# Shaping a nanobody around a target methionine

A methionine on one of the target's helices sits in the middle of this binding site, with hydrophobic neighbours on one side and an acidic N-terminal loop nearby. The target is a DNA-binding helix-turn-helix protein from Mobiluncus curtisii, possibly just one domain of it, and the binder is a nanobody. Every structure and every verdict on binding here comes from computation, not experiment.

Target sequence: MDMEIVETPVDTPEKFGQLIRMRRVIFDYTQENLAEKAGVSRMAIKRLEAGNPNVRLDTALKAAQAVGVPLPTILEGNPK

Starting nanobody: EVQLVESGGGLVQAGGSLRLSCVASGINASIKNGAWYRQPPGNERDWVATIYGEKKKYADSVKGRFTVSRDNAKNTLYLQMNSLEPEDTATYYCWDYRRLIWGQGTLVTVSS

Folding the sequences together gives this model.
């Protein structure tokens, strides 16, 4: 599915949570469905979508992957 | 900078209808994909409806009564609310997918 380009940095828990929630809705997933797909609890998804800053990084990465949000990539050959 | 402004809220009797508008304004303003949320007094902000491309999605509590739509030429999203109930009383917020921003909200009060 082609997703619209987000024109702002997704650099806060609130923005990240909003994006995850909206992609979940667009894909017709319930919070329970996303939790199952991501391998985390439903409460973890609820906290993530609400923008809770204490969500585990593992949860955030799994949820992002489950709804197709690009993950950071380490560039090879970076000059030093 | 783009801002979202909701309008169309007010006091309405149960069973009535309202149409909310959300206008995107600013340099290069446009709104295509977005959502409506609502925050009842003393409660969390709850998802109401989403429009994304041709997809329209609704919370179970409003399905069949509310319709989301858009007018791209006017940079406007709409929420048509029919068969309003007192439980629909809330401040309604527009949300833009591209920019992850909220409007300031418009109050809807449904009296019995």
């Amino acid at each position: 599915m082609d997703m619209e380009i987000v024109e702002t940095p997704v650099d806060t828990p609130e923005k990240f949570g909003q994006l995850i929630r909206m992609r979940r809705v667009i894909f017709d997933y319930t919070q329970e469905n996303l939790a199952e797909k991501a391998g985390v609890s439903r409460m973890a998804i609820k906290r993530l979508e609400a923008g809770n800053p204490n969500v585990r990084l593992d949860t955030a990465l799994k949820a992002a992957q489950a709804v197709g949000v690009p993950l950071p990539t380490i560039l090879e050959g970076n000059p030093k | 900078e783009v801002q979202l402004v909701e309008s169309g809220g007010g006091l309405v009797q149960a069973g009535g209808s309202l149409r909310l508008s959300c206008v995107a304004s600013g340099i290069n303003a446009s709104i295509k994909n977005g959502a409506w949320y609502r925050q009842p007094p003393g409660n969390e902000r709850d998802w109401v409806a989403t429009i994304y491309g041709e997809k329209k999605k609704y919370a179970d509590s409003v399905k069949g009564r509310f319709t989301v739509s858009r007018d791209n030429a006017k940079n406007t999203l709409y929420l048509q609310m029919n068969s309003l109930e007192p439980e629909d009383t809330a401040t309604y917020y527009c949300w833009d997918y591209r920019r992850l921003i909220w409007g300031q909200g418009t109050l809807v009060t449904v009296s019995s």

Residues are numbered sequentially along each chain, not by an antibody scheme. In the starting model, binder A35, Y37, T50, W95 and Y97 surround that methionine, target M22. Each design applies its substitutions to the incumbent, the best nanobody so far.

## 1. K32→H

Problem: K32, in CDR1, only grazes target E4. What does K32→H do?

Solution: The design is expected to be a much weaker binder. H32 finds no steady partner. Binder A35, Y37 and T50 lose target M22, while Y37 and W47 pick up target Q18 and R21, respectively. The nanobody seems to shift, though the contacts do not show why.

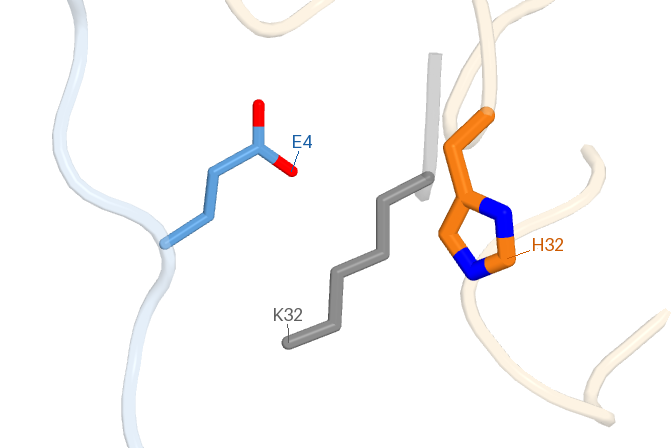
K32→H near target E4, with the old side chain in gray, the new one in orange and target residues in blue. Here and below, any dashes link polar atoms that lie close in one sampled model; the discussion ignores those that don't recur across predictions.

## 2. Y97→R

Problem: Y97, in CDR3, lies against target E4, V6, L19, M22 and I26 and hydrogen-bonds to target R23. How does Y97→R fare?

Solution: It underperforms badly in silico. R97 forms a salt bridge and a backbone hydrogen bond with target E4 and still touches M22, but gives up V6, L19 and I26. Losing the ring's broad surface probably hurts, as does placing a positive charge near target R23.

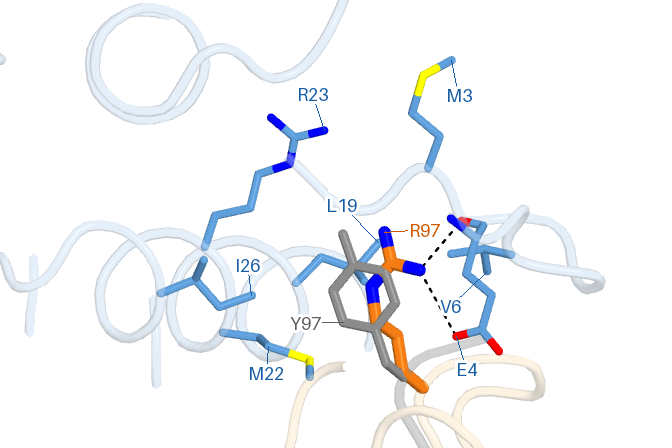
Y97→R among target E4, V6, L19, M22, R23 and I26.

## 3. Y52→L and R98→K

Problem: Y52, in CDR2, rests on target M3, E4 and I26 and hydrogen-bonds to the E4 backbone. R98, in CDR3, forms salt bridges with target E4 and E7 and a backbone hydrogen bond with E7. What follows from Y52→L with R98→K?

Solution: The pair gives a poorer predicted binder. L52, lacking a hydroxyl, keeps target M3 and I26 but loses E4. K98 drops the E7 salt bridge, and binder Y97 leaves target I26. Either substitution could be responsible.

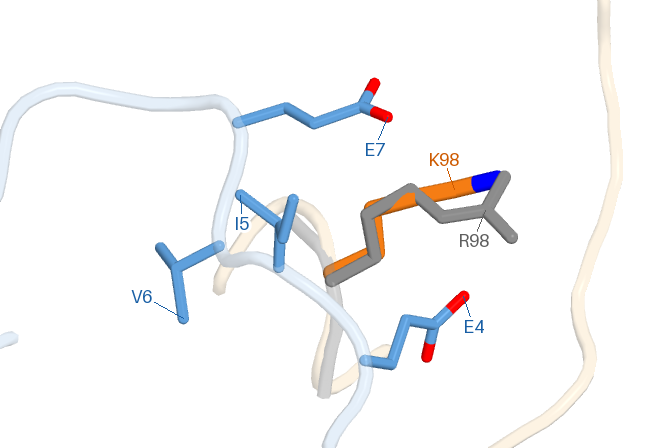
R98→K beside target E4 and E7.

## 4. R98→T

Problem: R98 pairs its charge with target E4 and E7. What happens with the small, neutral side chain of R98→T?

Solution: The design is about level by the score. T98 hydrogen-bonds to target E4 and keeps the backbone bond to E7, although binder Y97 loses target I26. The salt bridges appear dispensable here, perhaps because water competes for these charges.

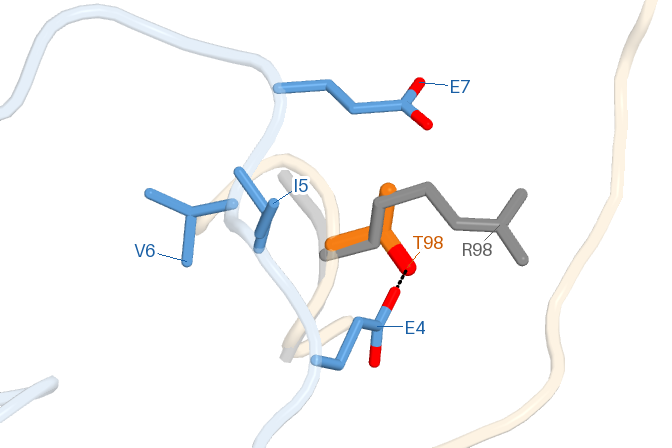
R98→T with target E4 through E7.

## 5. Y97→D and L100→I

Problem: Y97 covers the patch around target L19 and M22, while L100, also in CDR3, meets target V6, T8 and K15. How do Y97→D and L100→I perform together?

Solution: They are far inferior by the score, and no reliable binding arrangement emerges. A short, charged aspartate seems ill suited to a largely hydrophobic patch, but the pair cannot separate its effect from that of I100.

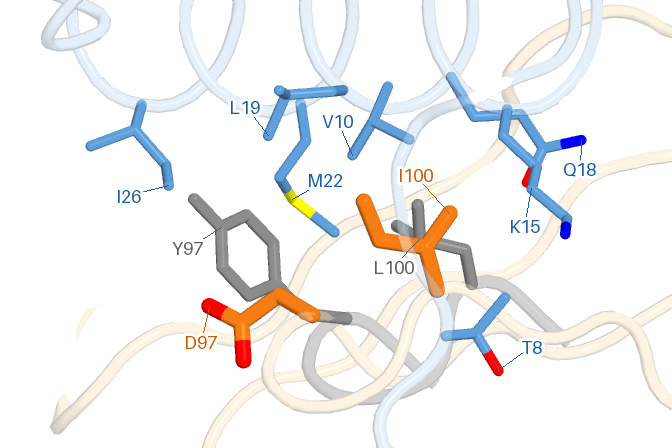
Y97→D and L100→I near target T8, K15, L19 and M22.

## 6. N33→R

Problem: N33, in CDR1, hydrogen-bonds to target E4. What comes of offering that glutamate a positive charge through N33→R?

Solution: Predicted binding is much weaker, and the model cannot place the nanobody with confidence. Arginine may be too long for a spot that suits a compact amide. A nearby opposite charge does not guarantee a salt bridge.

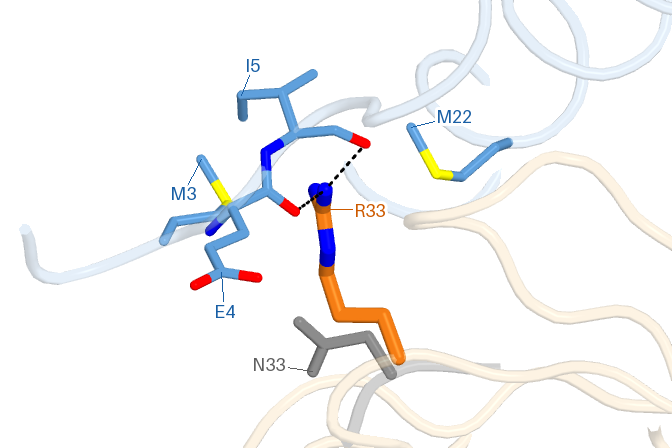
N33→R near target M3, E4 and M22.

## 7. R99→H

Problem: R99, in CDR3, just brushes target E7 and T8. Does R99→H change anything?

Solution: The design performs about equally in silico, and the incumbent stays. H99 skims the same residues, while binder Y97 loses target I26. Neither side chain seems to engage the loop enough to matter.

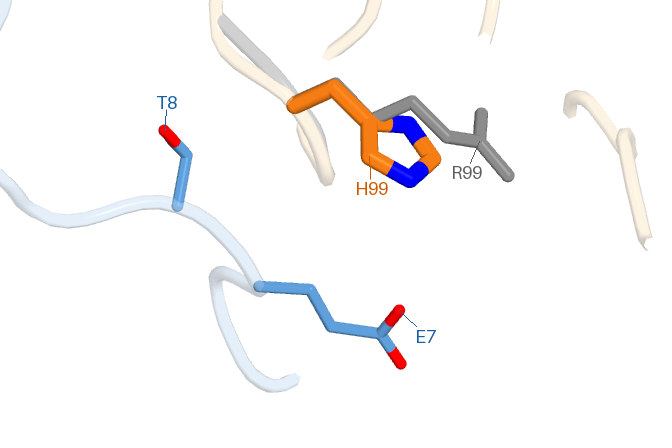
R99→H beside target E7 and T8.

## 8. Y97→A and R98→N

Problem: Y97 reaches from the target's loop to its helix, and R98 holds target E4 and E7. What is the effect of Y97→A with R98→N?

Solution: This is a poorer predicted binder. A97 touches only target M22, which binder A35, Y37 and T50 lose and Y52 gains. N98 hydrogen-bonds to target E4 and E7 as threonine did, and binder K32 gains a salt bridge to E4. The missing ring is the likelier cause, though it is not isolated here.

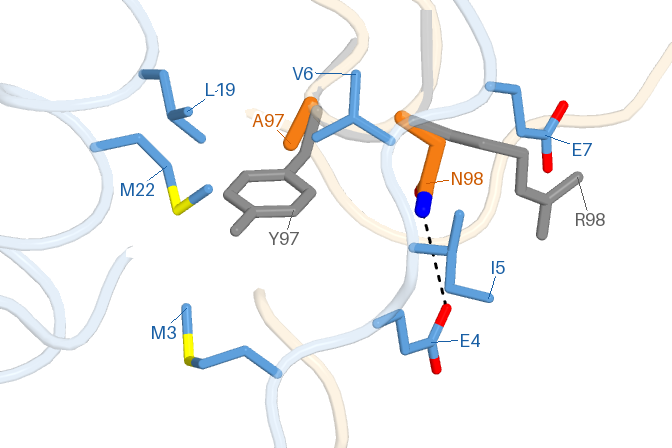
Y97→A and R98→N among target E4, V6, E7, L19 and M22.

## 9. W95→V

Problem: W95, in CDR3, lies against target Q18 and M22 and hydrogen-bonds to Q18. How does W95→V compare?

Solution: It underperforms by a wide margin in silico and yields no dependable complex. Valine is hydrophobic too, but probably cannot replace the indole's reach and hydrogen-bond donor.

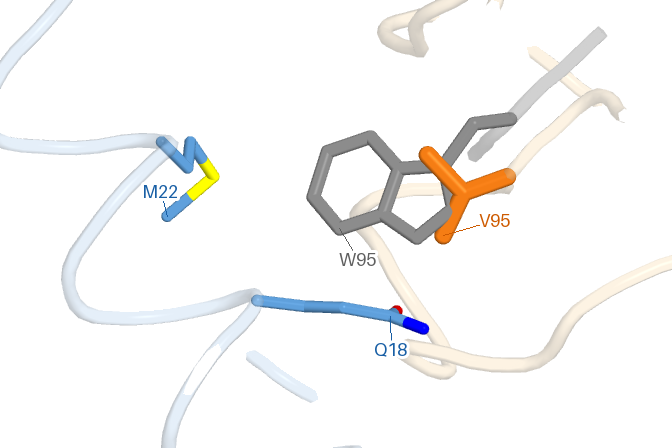
W95→V facing target Q18 and M22.

## 10. W95→G and L100→E

Problem: W95 contacts target Q18 and M22, and L100 contacts target V6, T8 and K15. Where do W95→G and L100→E lead?

Solution: The design is expected to bind far more weakly, and its placement is uncertain. Glycine removes the indole, while glutamate puts a charge where leucine met target V6. Either could hurt, even with target K15 available as a partner for E100.

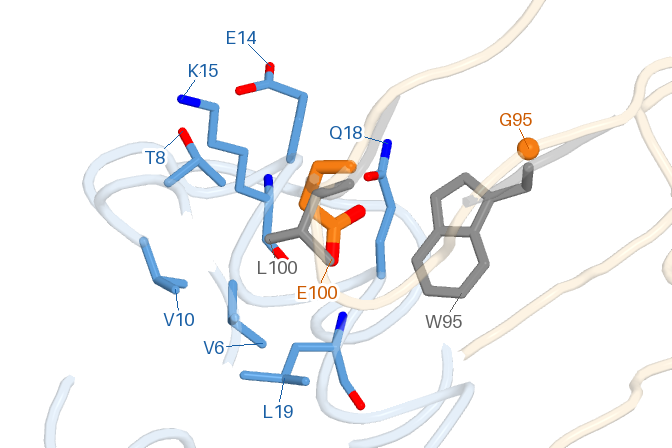
W95→G and L100→E, overlaid on the incumbent's pose, near target V6, T8, K15 and Q18.

## 11. Y97→K and L100→A

Problem: Y97 and L100 both touch target V6, with Y97 extending to M22 and L100 to K15. What do Y97→K and L100→A produce?

Solution: The result is far inferior by the score, with no trustworthy docking. Both substitutions remove hydrophobic surface from CDR3, which may leave too little to seat the loop.

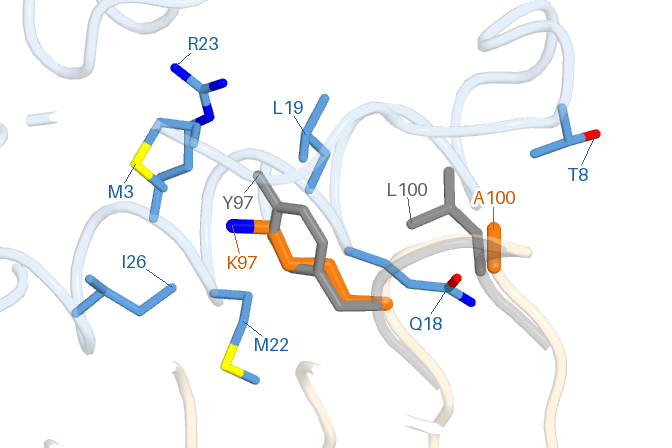
Y97→K and L100→A, overlaid on the incumbent's pose, near target T8, L19, M22 and R23.

## 12. Y97→K

Problem: Y97 spans target V6, L19, M22 and I26 and bonds to R23. What does Y97→K do with L100 left in place?

Solution: It is a poorer predicted binder. K97 touches target M22 and hydrogen-bonds to the E4 backbone, but loses the ring's other partners. Binder A35 and Y37 leave M22, and Y52 moves toward target M1 and D2. A slender chain seems a poor stand-in for the ring. The drop is smaller than in design 11, suggesting that L100→A added to the loss there.

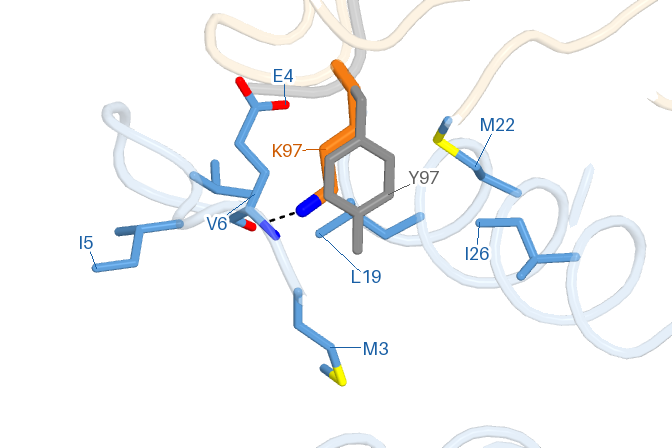
Y97→K among target E4, V6, L19, M22 and I26.

## 13. W95→R and L100→W

Problem: W95 and L100 meet the target helix at Q18 and K15, respectively. How does the combination of W95→R and L100→W fare?

Solution: It underperforms heavily in silico, and the model settles on no convincing complex. Arginine brings charge toward target M22, and tryptophan may crowd the space leucine filled. Their shares of the loss are unknown.

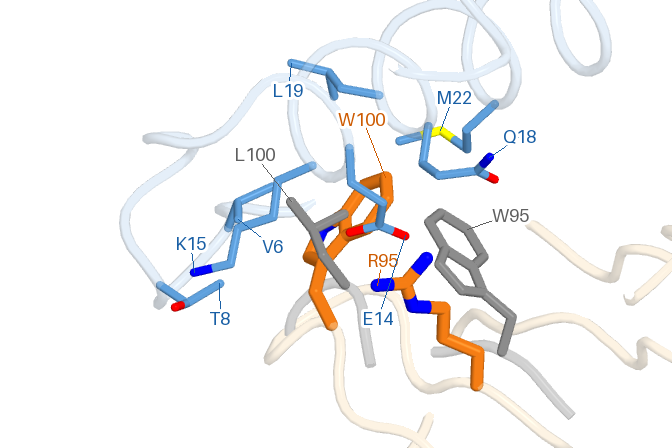
W95→R and L100→W near target V6, K15, Q18 and M22.

## 14. K55→R and R98→T

Problem: K55, in CDR2, hydrogen-bonds to the backbone of target I26, and R98 pairs with target E4 and E7. What results from K55→R with R98→T?

Solution: Predicted binding is essentially unchanged, so neither is kept. R55 preserves the bond and also reaches target M1, while T98 behaves as before. Since R98→T alone was also level, the M1 contact seems to add little here.

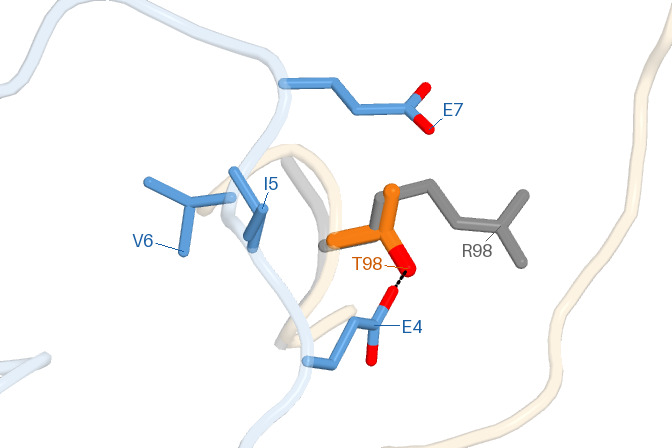
R98→T beside target E4, V6 and E7.

## 15. K55→R and L100→I

Problem: K55 bonds to the backbone of target I26, and L100 sits against target V6, T8 and K15. What about K55→R with L100→I?

Solution: The design is expected to be a stronger binder and becomes the incumbent, carrying both substitutions forward. R55 again adds target M1. I100 keeps leucine's partners and adds target Q18, so its different branching may fit better. Design 14 hints that I100 matters more, but neither substitution is tested alone.

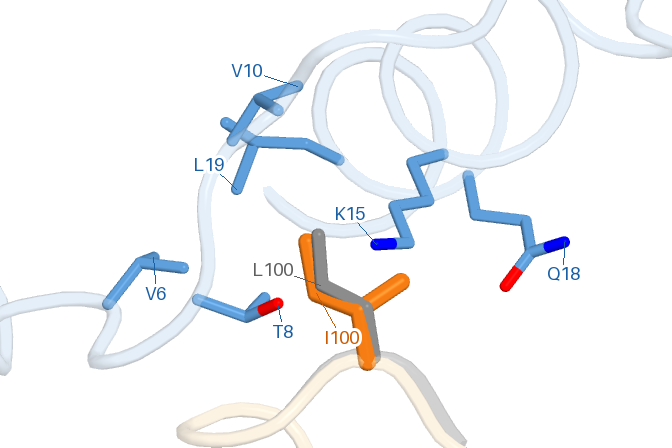
L100→I among target V6, T8, K15 and Q18.

## 16. R55→Y

Problem: R55 touches target M1 and hydrogen-bonds to the backbone of target I26. How does R55→Y compare?

Solution: It is inferior by the score. Y55 leans on target I26 and bonds to the V25 backbone instead, losing M1. The backbone carbonyls at this helix end probably prefer a flexible, positive donor such as lysine or arginine.

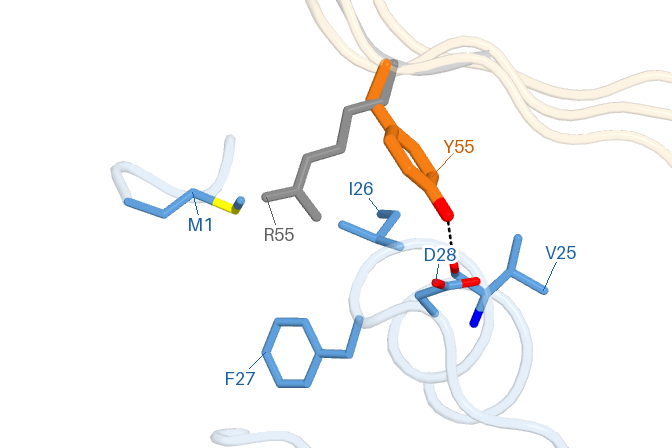
R55→Y near target M1, V25, I26 and D28.

## 17. R99→L

Problem: In the incumbent, R99 makes only glancing contact with target T8. What does R99→L do?

Solution: It outperforms the incumbent in silico and takes its place. L99 settles against target E7, although binder R98 loses its salt bridge to target E4. Leucine may fit along the nonpolar stem of E7, giving a firmer contact than arginine or histidine managed.

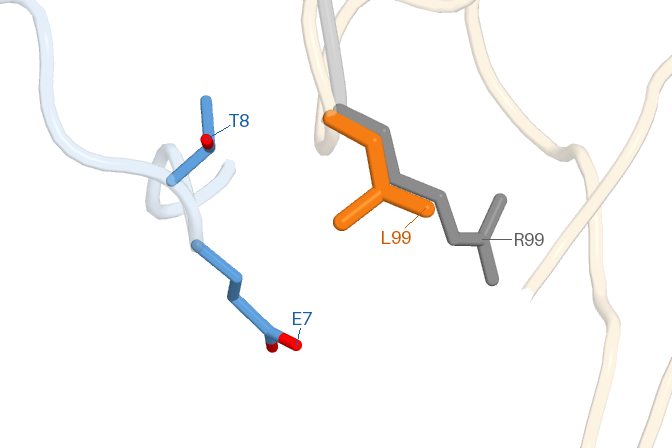
R99→L next to target E7 and T8.

## 18. R55→K and R98→N

Problem: R55 meets target M1 and I26, while R98 touches target E4 and holds E7 by a salt bridge and a backbone bond. What follows from R55→K with R98→N?

Solution: The design is a far poorer predicted binder, with no reliable placement. Both K55 and N98 appeared in earlier docked models, so the known contacts do not explain this. Their tolerance may depend on the surrounding sequence.

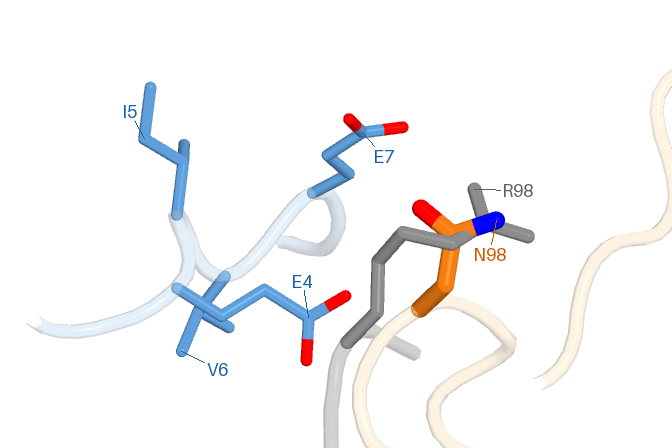
R98→N, overlaid on the incumbent's pose, near target E4 and E7.

## 19. Y97→A

Problem: Y97 still lies against target E4, V6, L19, M22 and I26 and bonds to R23. What is the effect of Y97→A alone?

Solution: Binding is expected to be weaker. A97 scarcely reaches target E4, V6 and M22. Binder A35, Y37 and T50 lose M22 while Y52 gains it, as in design 8. The ring probably both fills the patch and helps position the nanobody.

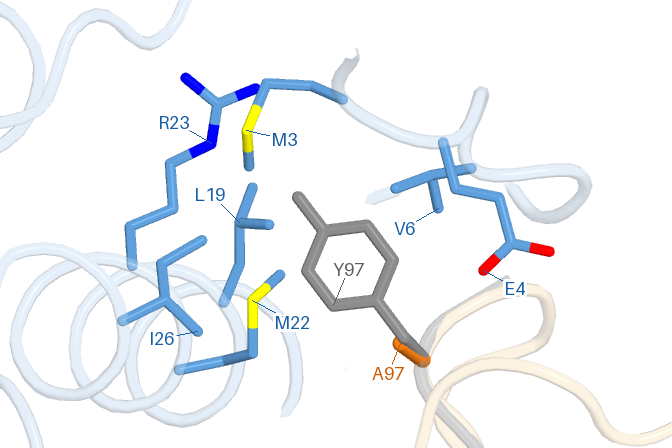
Y97→A among target E4, V6, L19, M22, R23 and I26.

## What this target wants

The best design overall is design 17, which carries K55→R, R99→L and L100→I. It is a better predicted binder than the start, with a confidently modelled interface.

Final nanobody: EVQLVESGGGLVQAGGSLRLSCVASGINASIKNGAWYRQPPGNERDWVATIYGERKKYADSVKGRFTVSRDNAKNTLYLQMNSLEPEDTATYYCWDYRLIIWGQGTLVTVSS

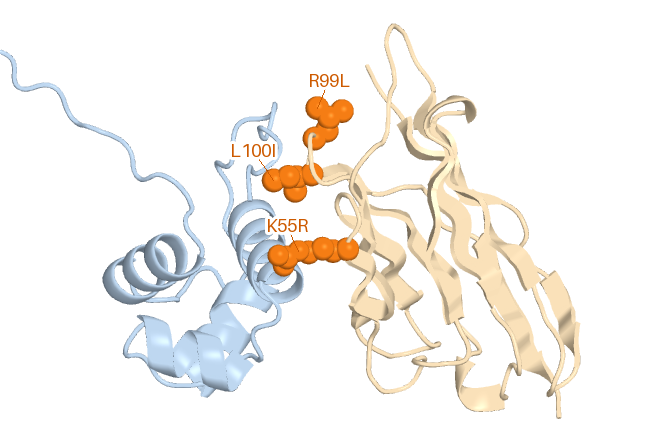
The whole final complex, with the target in pale blue, the binder in pale orange and side chains that differ from the start as orange spheres.

The predictions favor an aromatic core around target M22: binder W95 reaching to target Q18, and Y97 covering the hydrophobic patch and bonding to target R23. Every design that replaces either one underperforms. Binder A35, Y37 and T50 complete the enclosure, and losing their M22 contacts repeatedly accompanies weaker predicted binding.

Around that core, they favor medium-sized aliphatic side chains, with binder L99 against target E7 and I100 between target V6 and Q18. They also favor a flexible, positive donor at binder position 55 for the backbone of target I26, and keeping binder K32, N33 and Y52 near target E4. Binder position 98 accepts threonine in the starting background, with its backbone bond to target E7 intact.

The changes to avoid are small or charged side chains at binder positions 95 and 97, histidine at 32 and arginine at 33. Although the target's loop is acidic, the predictions favor close fit over added positive charge.